Q: What is the target?

A: A protein, or possibly a single domain of one, from a phosphotransferase system of Eubacteriales. The site is a largely helical surface with neighbouring loops, where exposed methionines lie among polar and charged side chains.

Q: The binder is a nanobody of 118 residues, and both chains are numbered sequentially, with no antibody numbering scheme.

Target sequence: MKKEIIKVELKNGLEATPAAMLVQVASTYDSKIYLQSEDGTVKVNAKSIMGMMSMGLLAGENVVVTAEGNDENAAVEGIAQYLSGKDPVK

Starting design: EVQLQESGGGLVQAGGSLRLSCAASGSIFRILIMGWYRQAPGKQREVVAVITSGGETLYVDSVKGRFTISRDNAKNTVYLQMNSLKPEDTAVYYCNVIASRGERFLEWGKGTLVTVSS

The two are predicted to dock like this:
Amino acid sequence: MKKEIIKVELKNGLEATPAAMLVQVASTYDSKIYLQSEDGTVKVNAKSIMGMMSMGLLAGENVVVTAEGNDENAAVEGIAQYLSGKDPVK
Amino acid sequence: EVQLQESGGGLVQAGGSLRLSCAASGSIFRILIMGWYRQAPGKQREVVAVITSGGETLYVDSVKGRFTISRDNAKNTVYLQMNSLKPEDTAVYYCNVIASRGERFLEWGKGTLVTVSS
């Protein structure tokens, strides 16, 4: 299992477009991927459109990213890059 | 290699309709998620609609009730029916897919221009 705390640096947090894009990025990995609020009150499947849309992360908040699987390191890195404001256009 | 080809864009009067198509070709075993995004001049690319293999859909609020996403799994094709078009819908529309050819990947189309005149 790979676990990392990532600061959300997206300008408007996890609104509709970045949430939809992040679900698609997460879906390229085989690992089971979860995002959890730092206080532990909300945990969502990173591959669930409805879950990601409901999470409500704001810019500047921390999120706990966990991945478990053969590509868990790549999965966490890919999610972290997107949350850090890098645009995965490709 | 995998390629996506959008079609159906063009010039349309406000209140009109267009149907976009996006066909995926190449080394594809399975398509998992398909989506439509758009980018207006000077703006960031935004989600329009997404559809999963199980039929779950998401629409951005500005298009709900006007746009419908659908897919034909036999043809590896996603459609976007756009009704009641407005000038603010003017953008380049891109399709994308999450697919597998043994390894999962994300691929983008080249885009098709939709212009809605008042």

How does it sit on the site?

A: The binder's framework residues Y37, V47 and W108 cover the target's helix from A16 to Q24. CDR2 lies against target I49, M50 and M53, while CDR3 runs from target Q24 to D30. All structures and binding changes here come from computer modelling, and none is measured. Each variant carries edits to the binder and is compared with the reference, the best design up to that point.

Q: Give a verdict on E56F: tighter, looser, or the same binding?

A: Looser, by prediction. In CDR2, E56 rests against the target's M50. Phenylalanine might seem a natural partner for methionine, but the variant finds no reliable docking position. The ring may be too bulky here, or a polar tip may be needed.

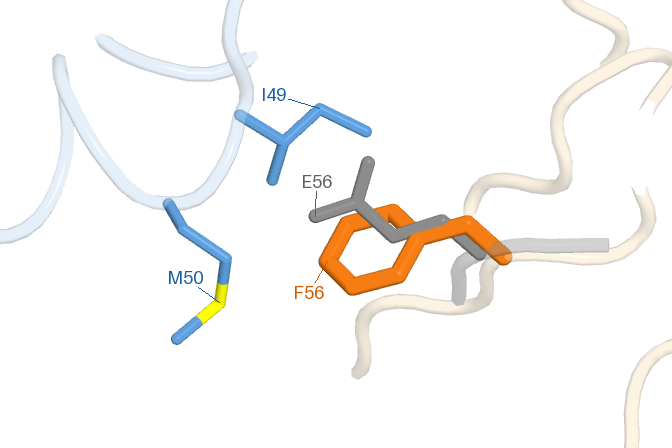
E56F near target I49 and M50, overlaid on the reference pose, with the old side chain gray, the new one orange and target residues blue. In every panel, a dashed line is a polar contact in that particular model; some don't hold up in repeat predictions, and the text doesn't count them.

Q: How does I98N with R104D change binding?

A: The pair is predicted to erode it. In CDR3, I98 contacts target Q24, S27 and T28, while R104 hydrogen-bonds to the S27 backbone and forms a salt bridge with D30. With both replaced, the complex is uncertain. Asparagine offers less nonpolar surface and aspartate could repel D30, so either may be responsible.

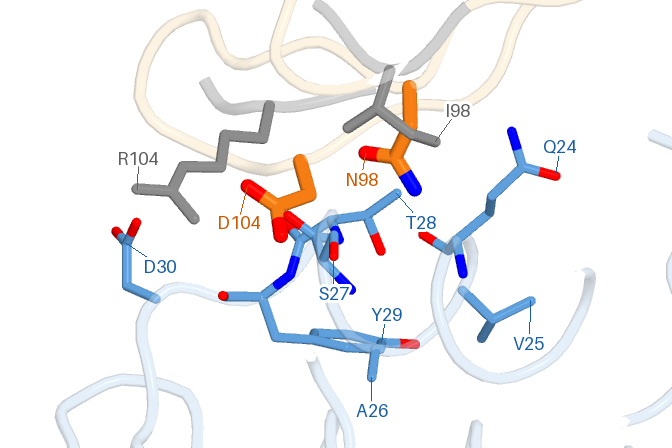
I98N and R104D overlaid on the reference pose, along target Q24 to D30.

Q: Is the L106W variant worth pursuing?

A: No, it is expected to bind worse. L106, in CDR3, only grazes the target's M21 and T28. Tryptophan could in principle fill that gap, but no dependable binding mode emerges, suggesting that bulk alone does not suit the spot.

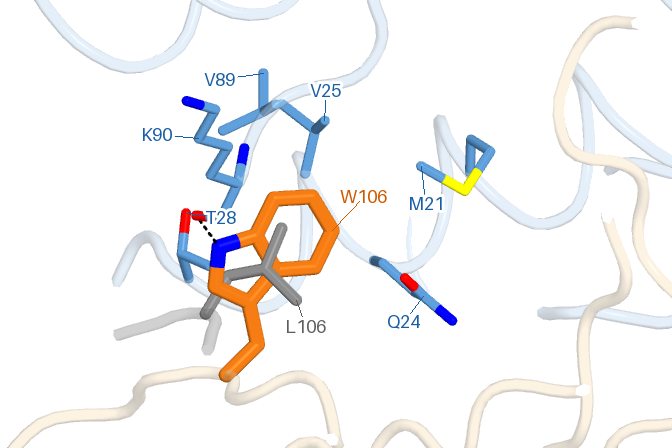
L106W with target M21, Q24, T28 and V89.

Q: Can G35S be regarded as beneficial?

A: No, it is modelled as detrimental. G35, in CDR1, just brushes the target's Q24. Serine adds a hydroxyl that might bond to glutamine, yet the binder's placement becomes uncertain. Perhaps there is little room for a side chain.

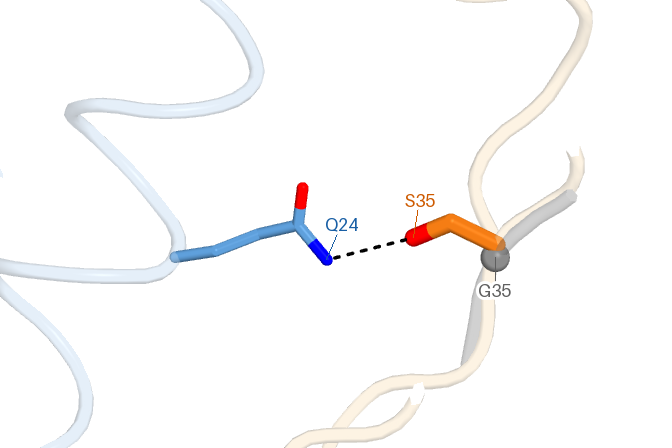
G35S beside target Q24.

Q: What is the verdict on L58F with L106R?

A: Much tighter, in the prediction. In CDR2, L58 touches target I49 and M53, and F58 extends that coverage to A16 and M50, as a broad ring on a nonpolar patch might. Where L106 made only glancing contact, R106 hydrogen-bonds to target Q24 and the V89 backbone, lies against V89, and forms a salt bridge with D87.

Elsewhere, binder E56 gains hydrogen bonds to target S48 and the I49 backbone, and binder R104 meets Y29, while binder Y37 loses its packing against Q24. Both edits look useful, though their shares cannot be separated. This variant becomes the reference.

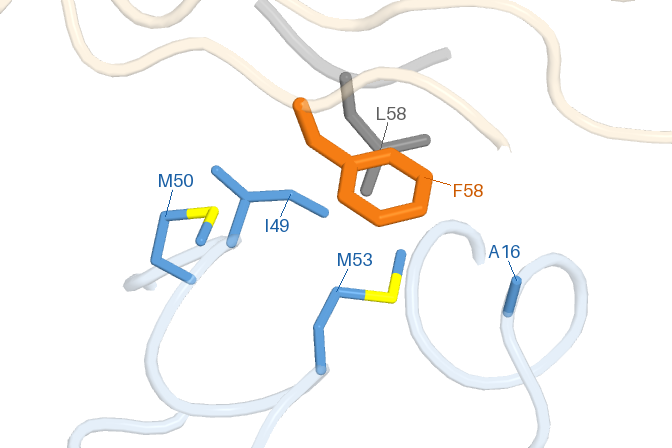
L58F among target A16, I49, M50 and M53.

Q: What do L32M and T57E together do to binding?

A: They are computed to weaken it. In CDR1, L32 skims target S27, and M32 has no lasting contact. In CDR2, T57 and E57 alike only graze target M50. Binder E56 loses a hydrogen bond to the M50 backbone, but these small shifts do not clearly explain the decline.

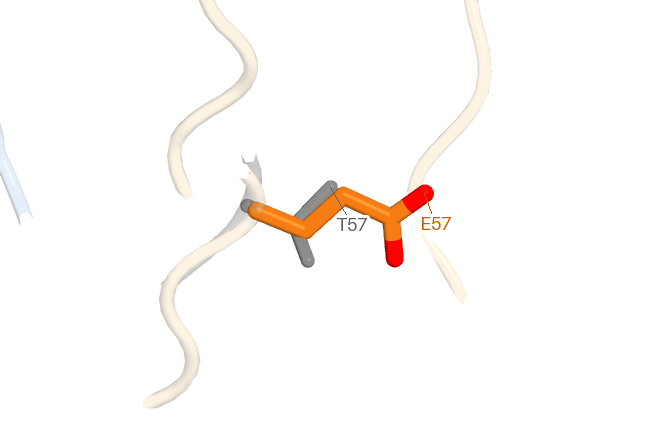
T57E, with no target residue near enough to be drawn.

Q: Is T57I with R106S worth pursuing?

A: No, predicted binding is far worse, and the binder no longer settles convincingly on the target. T57 has little contact to lose, whereas serine is too short and lacks the charge to reproduce R106's links to target Q24, D87 and V89. That makes R106S the likelier cause, though the pair cannot prove it.

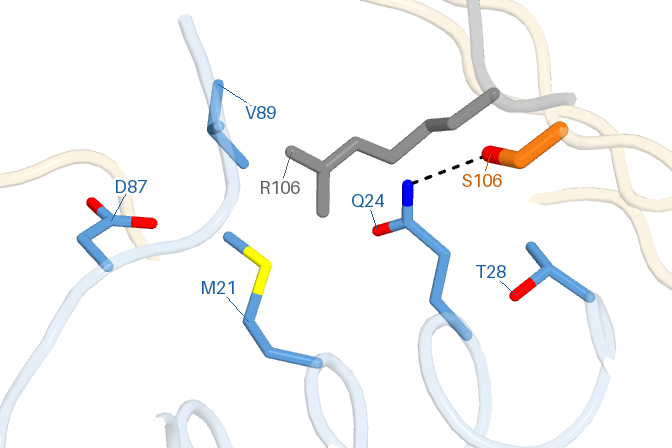
R106S with target Q24, D87 and V89.

Q: Is I98L beneficial for engaging the target?

A: Yes, it is predicted to be beneficial. Leucine meets the same target residues as isoleucine, Q24, S27 and T28, but branches farther from the backbone, which may ease the fit. Binder I33 now reaches Q24, and binder E56 nestles against S48. In exchange, binder Y37 loses its hydrogen bond to Q24, V47 its contact with A20, and R104 its packing against Y29. The contacts show no single reason for the gain. I98L joins L58F and L106R in the reference.

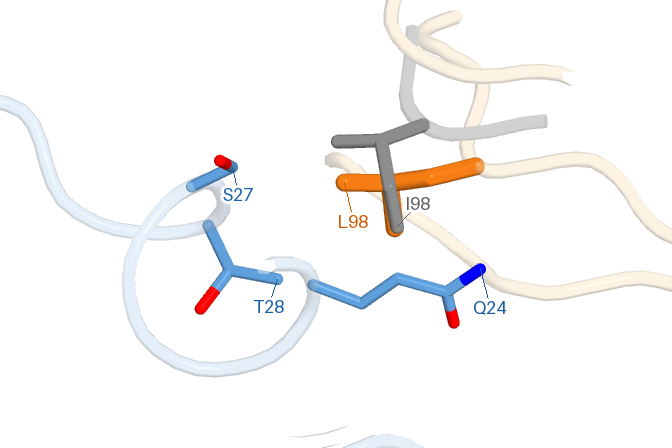
I98L against target Q24, S27 and T28.

Q: On this reference, is E56F tighter, looser, or the same?

A: Far looser, as modelled. E56 now lies along target S48, I49 and M50, hydrogen-bonding to S48 and to the backbones of the other two. Phenylalanine's ring cannot replace those bonds, which plausibly explains why the docking again becomes unreliable.

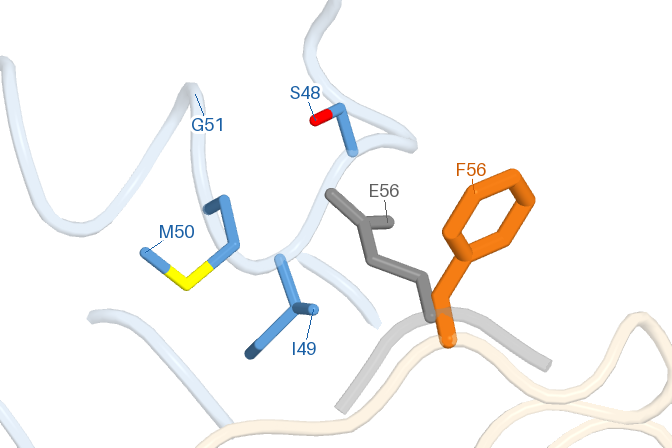
E56F overlaid on the reference pose, beside target S48, I49 and M50.

Q: How does R106G change binding?

A: It sharply erodes predicted binding. Glycine removes the whole side chain that bonds to target Q24, pairs with D87 and leans on V89, and it may also make CDR3 floppier. No well-defined complex remains.

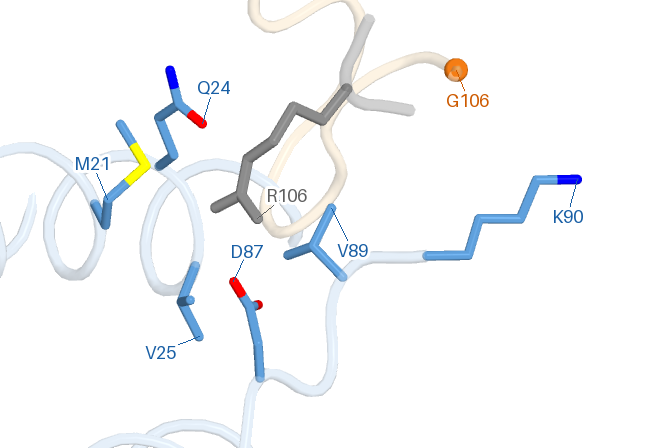
R106G overlaid on the reference pose, near target Q24, D87 and V89.

Q: Is N96Q worth taking further?

A: No, it is expected to bind far worse. N96, at the base of CDR3, hydrogen-bonds to the target's Q24. Glutamine keeps the amide but adds a carbon, and the model can no longer place the binder with confidence. The bond probably depends on exact reach.

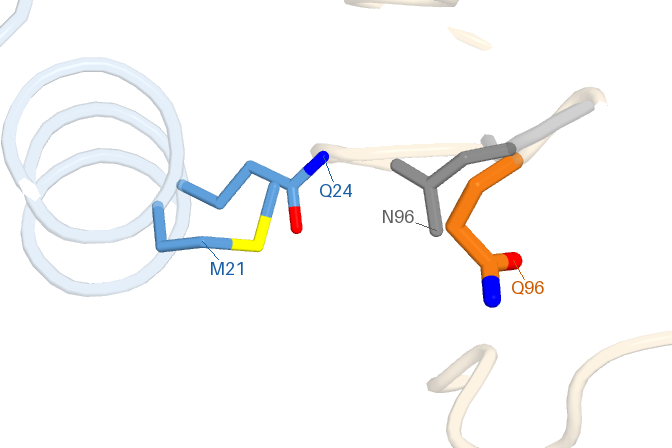
N96Q overlaid on the reference pose, with target M21 and Q24.

Q: Can V50E be counted as beneficial?

A: No, it is computed to be strongly detrimental. V50, in CDR2, makes a nonpolar contact with the target's I49. Glutamate would bring a charge into that oily spot, probably at a high cost in shed water, and no stable arrangement is found.

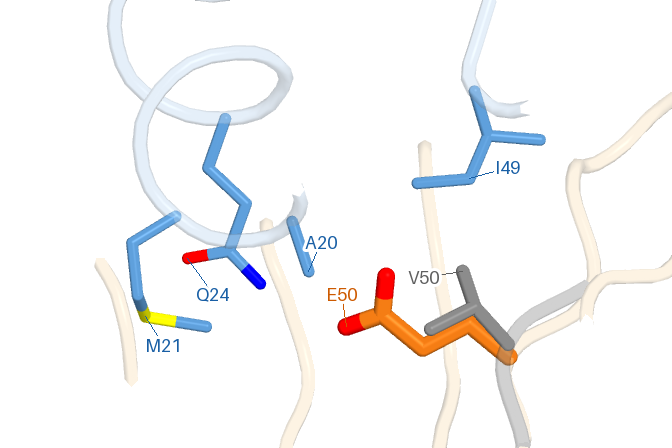
V50E overlaid on the reference pose, near target A20, M21, Q24 and I49.

Q: Give a verdict on R106Y.

A: Much looser, by prediction, although the binder still docks. Tyrosine touches target M21 and V89 and hydrogen-bonds to D87, but arginine's salt bridge and its bond to Q24 are gone. Binder V47 regains A20, while I33, E56 and L98 lose packing against target V23, S48 and T28, respectively. A neutral hydrogen bond to D87 seems a poor substitute for a charge pair.

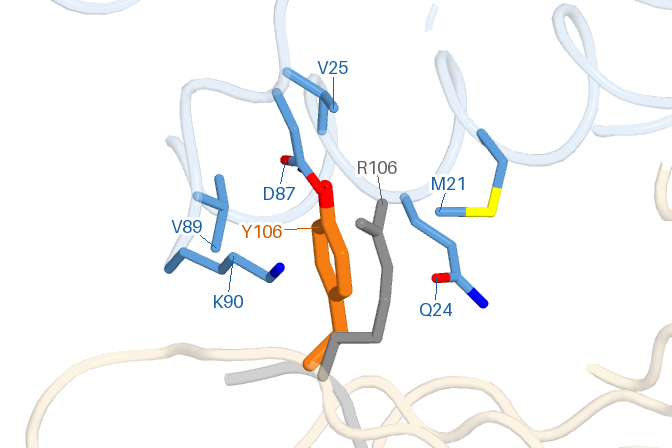
R106Y with target M21, Q24, D87 and V89.

Q: How does R106W affect binding?

A: It greatly weakens binding in the model, leaving the binder's position unresolved. Tryptophan is large and can donate a hydrogen bond, but it is rigid and uncharged, so it presumably cannot link target Q24 and D87 as arginine does.

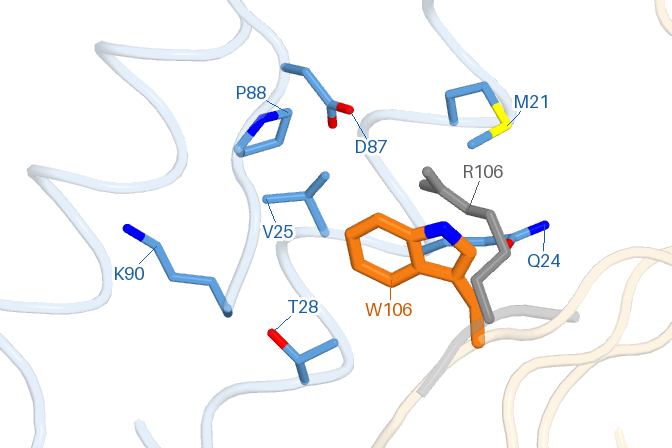
R106W near target M21, Q24 and D87.

Q: Is the R106N variant worth pursuing?

A: No, its predicted binding is far worse, with no trustworthy docking. Asparagine is polar but short and neutral, a poor match for arginine's reach to target D87 and V89. Together, the replacements suggest that this position needs both length and positive charge.

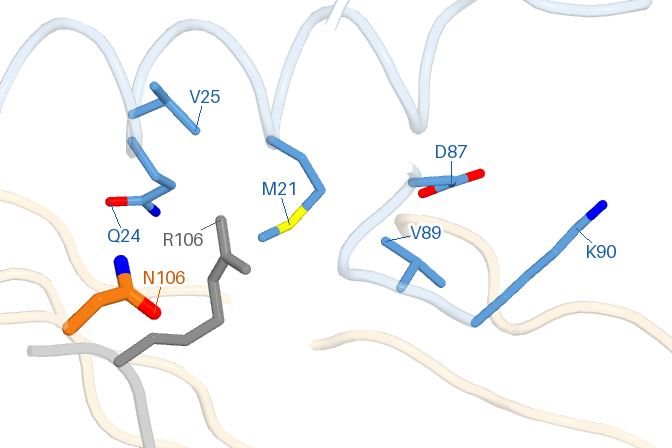
R106N with target Q24, D87 and V89.

Q: Can T57I on its own be regarded as beneficial?

A: Yes, it is modelled as beneficial. T57 brushes target I49 and M50, I57 brushes only M50, and binder E56 loses its bond to the M50 backbone, so the contacts do not explain the gain. Isoleucine may steady the local CDR2 structure. The result also points to R106S as the harmful half of the earlier pair. T57I is carried into the reference.

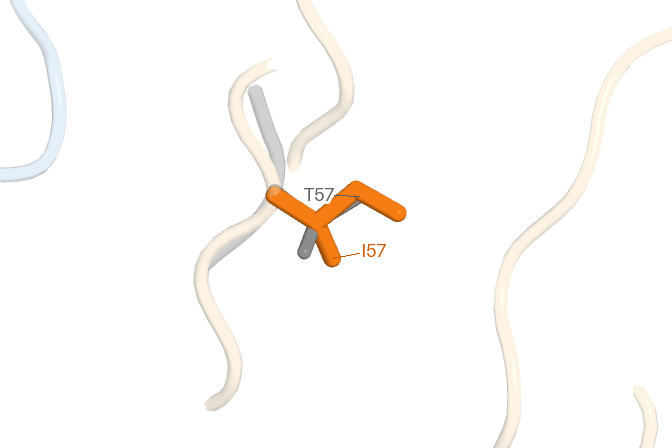
T57I, with no target residue close enough to appear.

Q: Tighter, looser, or the same for N96H with R104W?

A: Far looser, according to the prediction, and the complex is ill-defined. Histidine puts a ring where N96 bonds to target Q24. Tryptophan replaces an arginine that bonds to the target's S27 and Y29 backbones, lies against T28 and pairs with D30. Removing a positive charge near target K47 evidently does not compensate, and either edit could account for the loss.

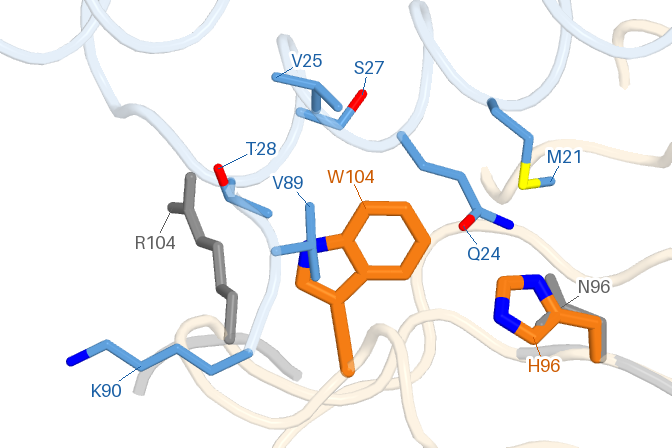
N96H and R104W overlaid on the reference pose, with target Q24, S27 and T28.

Q: How does L32F change binding?

A: It leaves predicted binding about as it is. L32 has only a faint contact with target S27, and F32 has no persistent one, so this CDR1 side chain seems to lie outside the working interface. The reference stays.

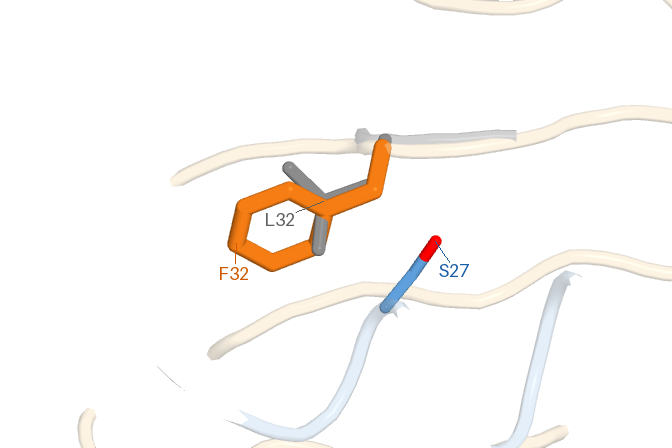
L32F near target S27.

Q: Which design is best overall?

A: The one carrying T57I, L58F, I98L and L106R. It is predicted to bind far better than the start, with a confidently modelled interface.

Final design: EVQLQESGGGLVQAGGSLRLSCAASGSIFRILIMGWYRQAPGKQREVVAVITSGGEIFYVDSVKGRFTISRDNAKNTVYLQMNSLKPEDTAVYYCNVLASRGERFREWGKGTLVTVSS

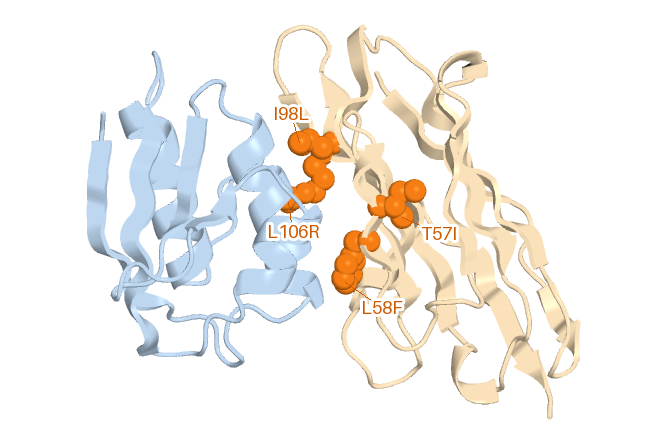
The final complex, with the target pale blue, the binder pale orange and the side chains that differ from the start as orange spheres.

Q: What does this target want from a binder?

A: The predictions favor nonpolar cover for its exposed hydrophobic residues, combined with precisely placed polar partners. Binder V50, T52 and F58 gather around target I49, with F58 also spanning A16, M50 and M53, although its benefit is seen only alongside L106R. Framework Y37 and W108 cover target M21, and V47 covers A16, T17 and A20. Leucine is preferred to isoleucine at binder position 98, against target Q24, S27 and T28, and isoleucine to threonine at 57, for unclear reasons.

Among polar groups, the predictions most clearly favor arginine at binder position 106, linking target Q24 and D87. They also favor the short amide of N96 facing Q24, and E56 bonding to target S48 and the adjoining backbone. R104, paired with target D30, looks worth keeping, though it is never edited alone.

They disfavor short or aromatic replacements for R106, phenylalanine at 56, a negative charge at 50, a longer amide at 96 and serine at 35. Extra bulk at 32 brings no predicted gain.